A phenylalanine projecting from a helix marked the binding site on the target, an AgmX/PglI C-terminal domain-containing protein from Archangium. It lay in a nonpolar patch bordered mostly by acidic side chains.

Target sequence: VPPAAEPPSSIEEGEEPMPELPPGTWDPEEVRVALRAVQPLVRECLVDAALRHPGAQTVRLRFTLEARGERGGFQRPEVVESTLQDPFVLACLLDAFADTQFSAPPGKAPLTLTHPFHFRPRKDGGP

Starting minibinder, 94 residues: DDDDDDDDDEFEWLFDARRLLELLERLALRYRDLEWSLDEFLRRFQRRMQRRRERRPDFTDEDFSDRLDFYIEVFLPWLRRNARRRRRRRRRRR

Here is the predicted structure of the unmutated complex.
């Protein structure tokens, strides 16, 4: 019998509005697919951060979406703003973007975006 | 007394994690007033790479060394900046 369920998240994440996109490049839903794809690896970094930093935090990353064939990736990720004073978490976030691929249509020009990640520990989350 | 420019021969990475860890140990001793721990850094890093290998079975030892180098590259400027700020604060208190 497979395990029943994944454990509950130990962090609360803020909702982010979709950035305005240039016409004729990436559709907003394609960008959402990319951002959803990176979320699991980003969440691992943010959970580690929440164990060490008990406040609401924001990290703003800049990165470039690029498509090659039917695969997309994140290129040249960088931290542009951060309330965290923990360089390990910052390296973790940049590495999460570098390690993520997603389905993308061919023929897309590179798109550079800046995106905030807001999070805080859940008050009743363990341990 | 620093005798040097930052011409960076110490950062010629040969994918030898031992050399990178030795560099971190020397910097930790030099900057021991900063709140960081090499053991904690390595524990966090090892846990992340174990999860990555589970997801990516083609993750090699060379990839591991490249990732360690990347994390150290993020860490090193942070250590230097914070050490300069702490030295400036101590001089003002005197």
């Amino acid at each position: 019998v497979p395990p029943a369920a994944e454990p509950p998240s130990s962090i609360e994440e803020g909702e982010e509005p979709m950035p305005e996109l240039p016409p004729g490049t990436w559709d907003p839903e394609e960008v959402r697919v990319a951002l959803r794809a990176v979320q699991p690896l980003v969440r691992e970094c943010l959970v580690d951060a929440a164990l060490r930093h008990p406040g609401a935090q924001t990290v703003r990353l800049r990165f470039t979406l690029e498509a090659r064939g039917e695969r997309g990736g994140f290129q040249r990720p960088e931290v542009v703003e951060s309330t965290l004073q923990d360089p390990f978490v910052l390296a973790c976030l940049l590495d999460a973007f570098a390690d993520t691929q997603f389905s993308a249509p061919p023929g897309k020009a590179p798109l550079t975006l800046t995106h905030p990640f807001h999070f805080r520990p859940r008050k009743d989350g363990g341990p | 007394d620093d005798d040097d420019d930052d011409d960076d021969d110490e950062f010629e990475w040969l994918f030898d994690a031992r050399r990178l860890l030795e560099l971190l140990e020397r910097l930790a001793l030099r900057y021991r007033d900063l709140e960081w721990s090499l053991d904690e850094f390595l524990r966090r890093f090892q846990r992340r790479m174990q999860r990555r290998r589970e997801r990516r079975p083609d993750f090699t030892d060379e990839d591991f060394s490249d990732r360690l180098d990347f994390y150290i590259e993020v860490f090193l400027p942070w250590l230097r900046r914070n050490a300069r700020r702490r030295r400036r604060r101590r001089r003002r208190r005197r």

All structures and outcomes described here were computed by a structure prediction model rather than measured, and real binding may differ.

The binder's second helix placed two phenylalanines against target Phe88 and several arginines along the acidic border. Its third helix laid mostly aromatic side chains over the target from Pro87 to Asp95. Each candidate carried mutations in the binder and was compared with the incumbent, the best design up to that point.

## Candidate 1

Threonine in place of Arg52 and asparagine in place of Arg67 gave a far poorer predicted binder. Both arginines had formed salt bridges with target Asp95, and binder Arg52 had also reached target Asp99. The candidate could not be placed reliably on the target, perhaps because short, neutral side chains left these carboxylates without partners.

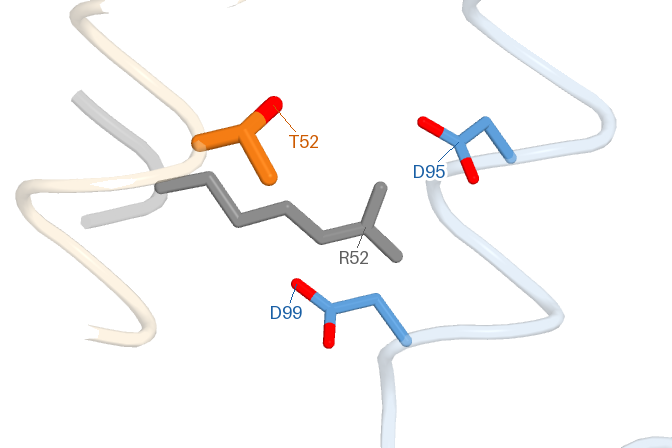
Threonine (orange) in place of binder Arg52 (gray), overlaid on the incumbent's pose, with target Asp95 and Asp99 (blue). Here and below, any dashes link polar atoms that lie close in one sampled model; a bond that most other predictions lack is treated as absent in the text.

## Candidate 2

Valine in place of Glu40, with isoleucine in place of Phe75, was predicted to impair binding severely. Glu40 had paired with target Arg52, while Phe75 had rested on target Pro87 and Phe88. No dependable complex emerged, and the loss of either the charge or the ring could have been responsible.

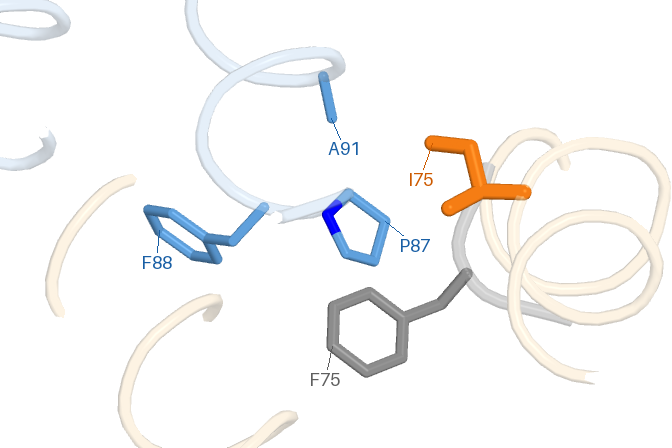
Isoleucine in place of Phe75, overlaid on the incumbent's pose, with target Pro87, Phe88 and Ala91.

## Candidate 3

With methionine in place of Phe41 and isoleucine in place of Arg44, the design was predicted to bind much worse. Both original residues had lain against target Phe88, and Arg44 had also bridged target Asp48 and Asp86. The new arrangement was uncertain, but isoleucine could supply neither salt bridge.

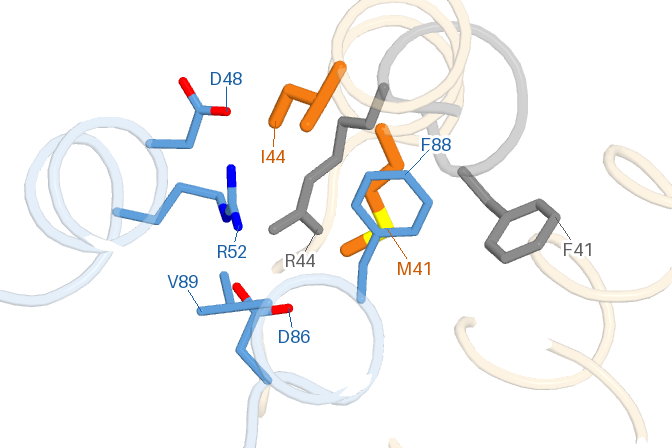
Isoleucine and methionine in place of Arg44 and Phe41, near target Asp48, Asp86 and Phe88.

## Candidate 4

Tyrosine in place of Phe70 and alanine in place of Val74 were expected to reduce affinity sharply. The tyrosine kept the contact with target Leu94 but not Asp95. The alanine gave up target Ala91 and only grazed Leu94, suggesting it was too small for this nonpolar surface. Elsewhere, binder Phe41 gained target Pro87, while binder Arg55 lost its salt bridge to target Glu44.

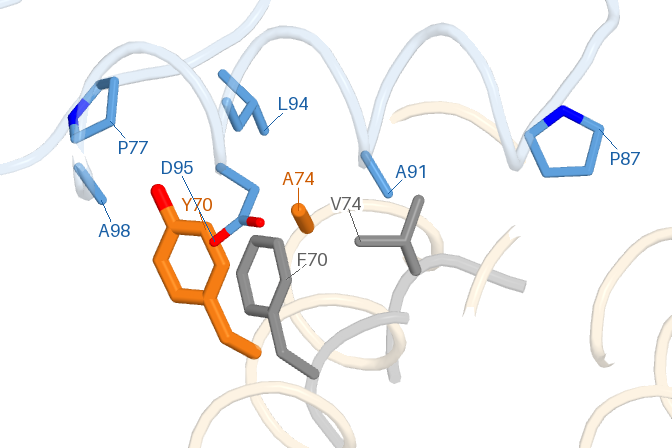
Tyrosine and alanine in place of Phe70 and Val74, near target Ala91, Leu94 and Asp95.

## Candidate 5

Tyrosine in place of Glu40, combined with serine in place of Arg44, made a much poorer predicted binder. The tyrosine leaned on target Asp48 and the serine found no lasting partner, so the salt bridges to target Asp48, Arg52 and Asp86 disappeared. The binder shifted, bringing its Leu27 and Leu34 onto target Phe88 and breaking the salt bridges of its Arg55 and Arg56. The new packing apparently did not compensate.

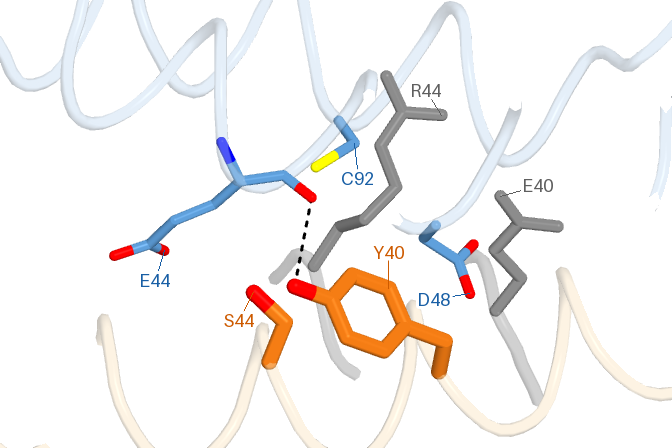
Serine and tyrosine in place of Arg44 and Glu40, with the incumbent overlaid on the new pose, near target Glu44, Asp48 and Cys92.

## Candidate 6

Leucine in place of Phe70 and glutamate in place of Tyr71 were predicted to impair binding greatly. Together the two rings had covered target Phe88, Ala91, Cys92, Leu94 and Asp95. The binder's position was left unresolved, but a carboxylate was probably ill suited to a nonpolar surface beside an aspartate.

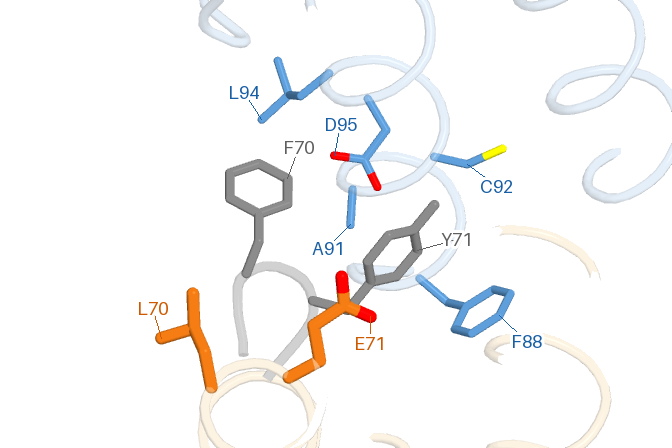
Glutamate and leucine in place of Tyr71 and Phe70, near target Phe88, Leu94 and Asp95.

## Candidate 7

This candidate carried leucine in place of Asp7, tyrosine in place of Arg48 and leucine in place of Phe75, and was predicted to bind far worse. Asp7, in a loop, had made no stable contact, whereas Arg48 had touched target Cys92 and Phe75 had covered target Pro87 and Phe88. Although no reliable complex was obtained, the two interface mutations seemed the likelier causes.

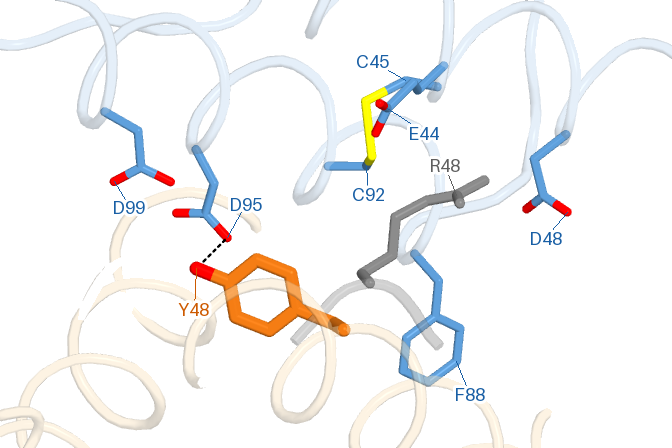
Tyrosine in place of Arg48, near target Glu44, Cys92 and Asp95.

## Candidate 8

Tyrosine in place of Arg44, leucine in place of Arg52 and methionine in place of Arg56 were expected to reduce affinity greatly. These arginines had paired with target Asp48, Asp86, Asp95 and Asp99. The model found no convincing placement, consistent with the acidic border needing positive partners.

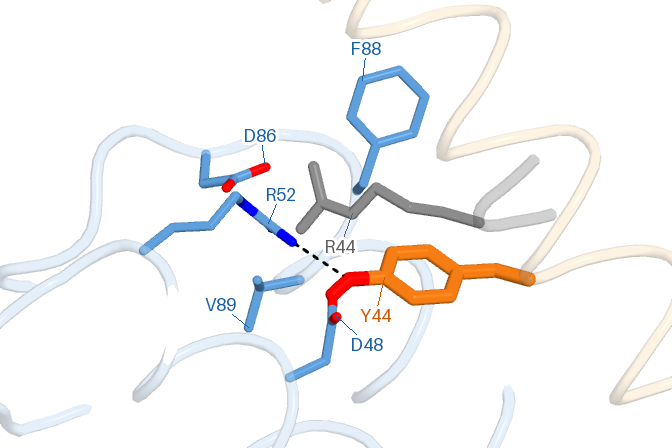
Tyrosine in place of Arg44, near target Asp48, Asp86 and Phe88.

## Candidate 9

Histidine in place of Arg48 and tyrosine in place of Val74 produced a poorer predicted binder. The histidine kept target Cys92 and added Glu44 and Phe88; the tyrosine spread from target Ala91 to Pro87, Leu90 and Leu94. Binder Arg67 gained a salt bridge to target Asp99, but binder Arg52 lost its packing there, and binder Tyr71 its hydrogen bond to target Asp95. These mostly broader contacts did not readily explain the outcome.

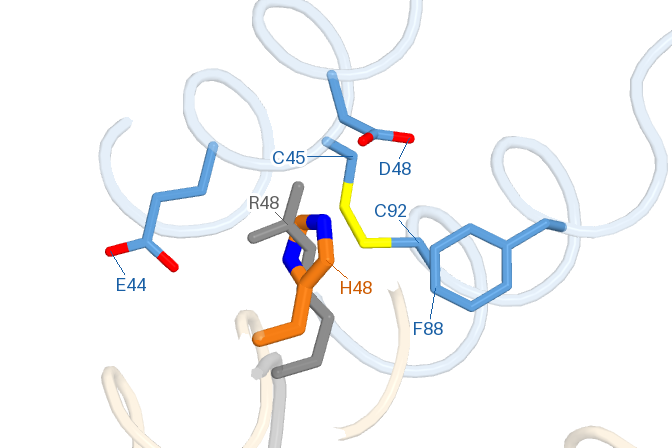
Histidine in place of Arg48, near target Glu44, Phe88 and Cys92.

## Candidate 10

Alanine in place of Phe45, asparagine in place of Arg55 and phenylalanine in place of Tyr71 were together predicted to impair binding severely. They removed a ring from target Phe88, a salt bridge to target Glu44 and a hydrogen bond to target Asp95, respectively. With no trustworthy complex, their contributions could not be separated.

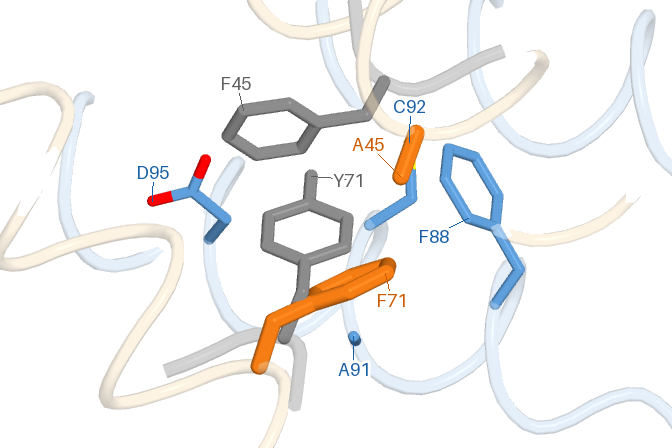
Phenylalanine and alanine in place of Tyr71 and Phe45, overlaid on the incumbent's pose, with target Phe88, Cys92 and Asp95.

## Candidate 11

With isoleucine in place of Phe41, tyrosine in place of Arg52 and lysine in place of Val74, the design was a far poorer predicted binder. Its docking was uncertain. The mutations plausibly mismatched both zones of the site, taking a ring from target Phe88 and a charge from target Asp95 and Asp99 while adding a charge beside nonpolar target Ala91.

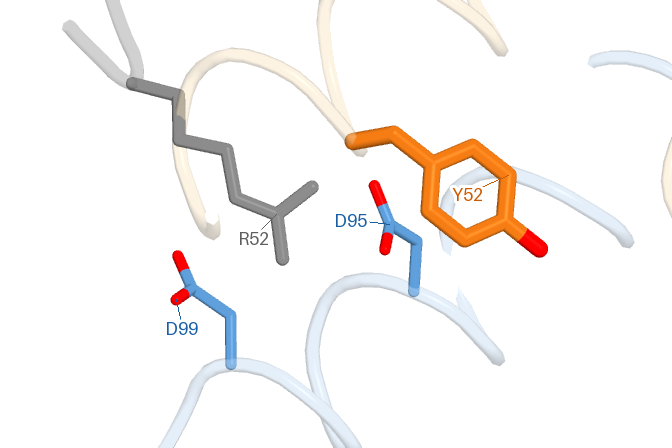
Tyrosine in place of binder Arg52, overlaid on the incumbent's pose, with target Asp95 and Asp99.

## Candidate 12

Histidine in place of Arg44 and methionine in place of Tyr71 were expected to reduce affinity substantially. No clear binding mode emerged. Histidine, shorter and largely neutral, was unlikely to bridge target Asp48 and Asp86, and methionine lacked the flat ring that had covered target Ala91 and Cys92.

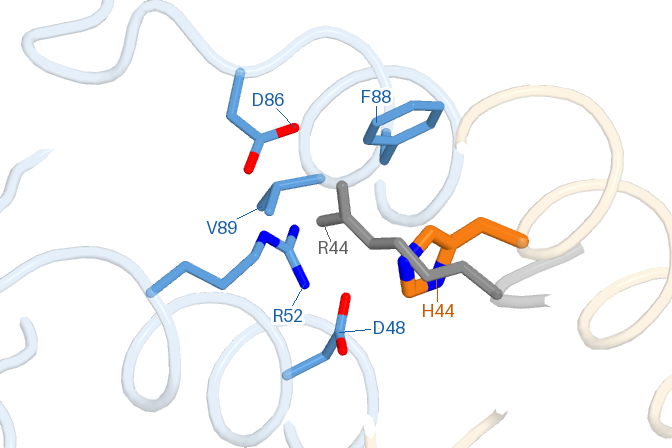
Histidine in place of Arg44, near target Asp48, Arg52 and Asp86.

## Candidate 13

A design with leucine in place of both Arg52 and Phe75, and histidine in place of Trp78, was predicted to bind worse. Leu52 merely brushed target Asp95 and Asp99, Leu75 held target Pro87 but not Phe88, and His78 lost target Pro87. New contacts from binder Trp36 to target Pro87 and binder Arg51 to target Glu44 seemingly did not make up the difference.

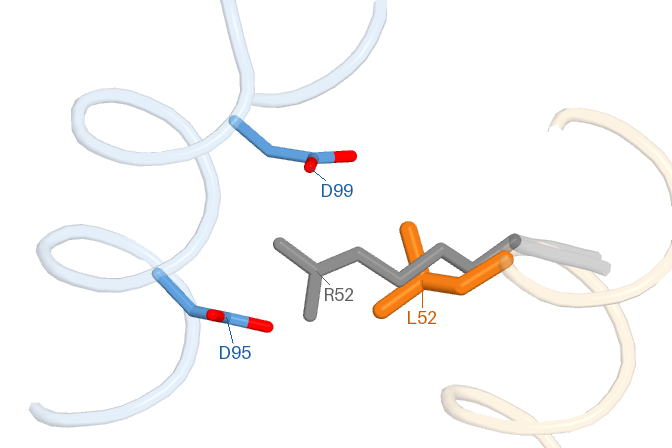
Leucine in place of binder Arg52, near target Asp95 and Asp99.

## Candidate 14

Isoleucine in place of Ser37, lysine in place of Arg48 and glutamate in place of Arg55 yielded a much poorer predicted binder. Ser37 had made no persistent contact, Arg48 had met target Cys92, and Arg55 had paired with target Glu44. Repulsion between the two glutamates was one possible cause, though the complex was too uncertain to show it.

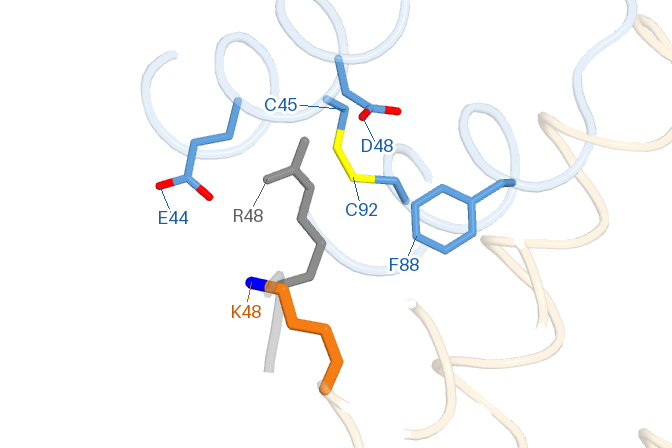
Lysine in place of Arg48, overlaid on the incumbent's pose, with target Glu44, Asp48 and Cys92.

## Candidate 15

Aspartate in place of Glu40 and phenylalanine in place of Tyr71 were predicted to improve binding, and this candidate replaced the starting design as the incumbent. Asp40 preserved the salt bridge to target Arg52. Phe71 still covered target Phe88, Ala91, Cys92 and Asp95 without the hydrogen bond, suggesting that the ring mattered more than the hydroxyl. Binder Arg56 gained a hydrogen bond to the backbone of target Asp99. Neither mutation could be credited alone.

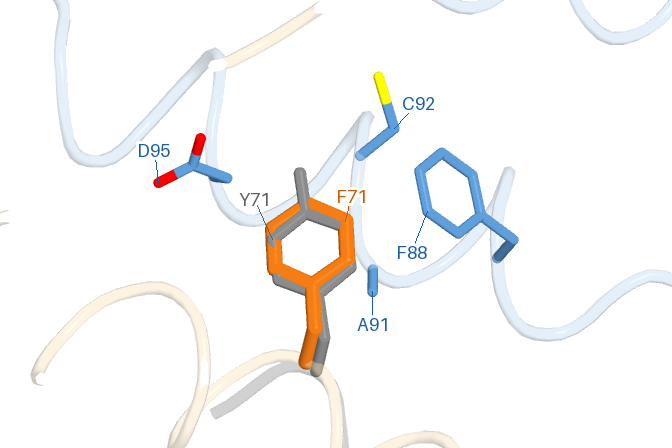
Phenylalanine in place of Tyr71, near target Phe88, Ala91, Cys92 and Asp95.

## Candidate 16

Methionine in place of Phe41, leucine in place of Arg44 and glutamine in place of Arg51 were expected to reduce affinity sharply. The binder shifted, Met41 left target Phe88, and Leu44 touched that ring without the former salt bridges. Gln51 only skimmed target Glu44, which Arg51 had paired with in the incumbent, and binder Arg48 lost salt bridges to target Glu44 and Asp95. Nonpolar contact alone appeared insufficient at binder position 44.

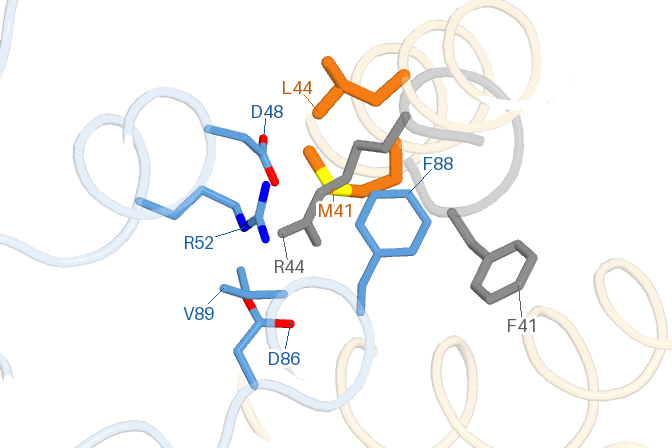
Leucine and methionine in place of Arg44 and Phe41, near target Asp48, Asp86 and Phe88.

## Candidate 17

With leucine in place of Arg52, glutamate in place of Arg55 and phenylalanine in place of Trp78, the candidate was predicted to bind far worse. It had no well-defined position on the target. Salt bridges to target Asp95 and Asp99 were removed, a negative charge was added nearby, and the ring facing target Pro87 shrank; any of these could have contributed.

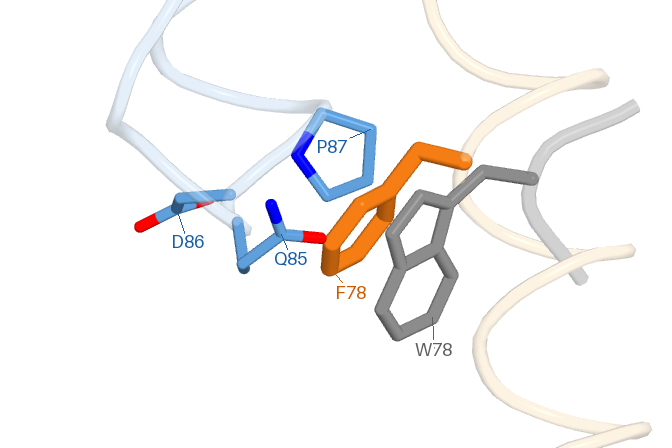
Phenylalanine in place of Trp78, overlaid on the incumbent's pose, with target Gln85, Asp86 and Pro87.

## Candidate 18

Valine in place of Leu24, leucine in place of Phe70 and tyrosine in place of Phe71 were predicted to impair binding. Position 24, in the first helix, stayed clear of the target. Leu70 met target Ala91 instead of Leu94 and Asp95, and Tyr71 restored the hydrogen bond to target Asp95. That bond evidently did not outweigh the other changes.

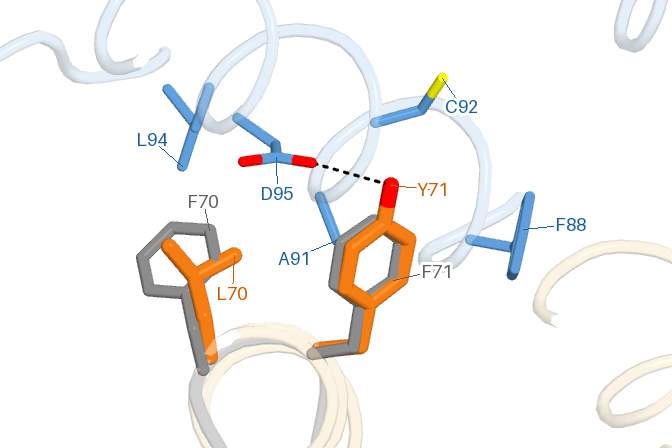
Tyrosine and leucine in place of Phe71 and Phe70, near target Ala91, Leu94 and Asp95.

## Candidate 19

Phenylalanine in place of Leu42, lysine in place of Arg67 and leucine in place of Val74 were expected to enhance affinity, and all were carried forward. Lys67 paired with both target Asp95 and Asp99, where arginine had reached only the former. Leu74 kept target Ala91 but not Leu94, and position 42 remained outside the interface. Binder Phe45 lost target Phe88, and binder Arg56 lost its bonds to target Asp99. The lysine's double pairing may have helped, but was not tested alone.

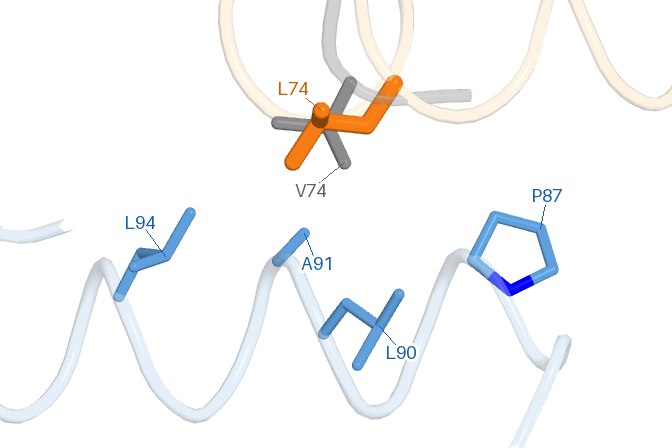
Leucine in place of Val74, near target Pro87, Leu90, Ala91 and Leu94.

## Final design and preferences of the site

Candidate 19 was the best overall and a far better predicted binder than the starting design, from which it differed by Asp40, Phe42, Lys67, Phe71 and Leu74. Its interface was modelled with confidence.

Final sequence: DDDDDDDDDEFEWLFDARRLLELLERLALRYRDLEWSLDDFFRRFQRRMQRRRERRPDFTDEDFSDKLDFFIELFLPWLRRNARRRRRRRRRRR

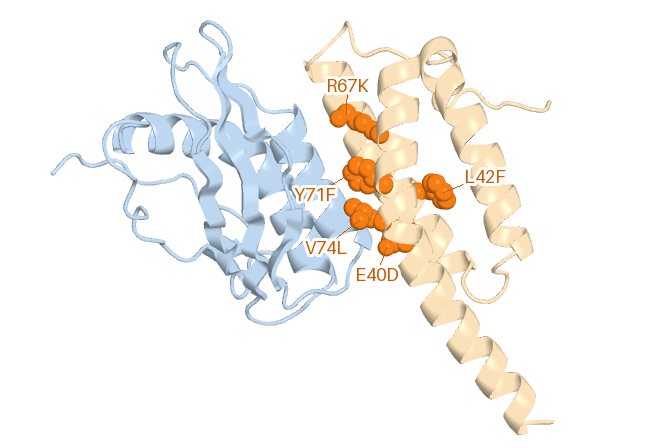
The final complex, with the target in pale blue, the binder in pale orange and side chains that differ from the start as orange spheres.

The predictions favored an aromatic center on the binder: Phe41 against target Pro87 and Phe88, Phe75 and Trp78 against target Pro87, Phe70 against target Ala91 and Leu94, and Phe71 across target Phe88, Ala91, Cys92 and Asp95. A medium-sized aliphatic residue at binder position 74 suited target Ala91.

Around this center, they favored complementary charges. Binder Arg44 paired with target Asp48 and Asp86, and binder Arg48, Arg52, Arg55 and Lys67 lined target Glu44, Asp95 and Asp99. An acidic residue at binder position 40 met target Arg52.

Because mutations always came in groups, these preferences remained inferences. The predictions disfavored candidates that neutralized or reversed those charges, exchanged the central rings for nonaromatic side chains, or put a very small, aromatic or charged residue at position 74. Both predicted gains came from conservative mutations that preserved each position's charge or hydrophobic character.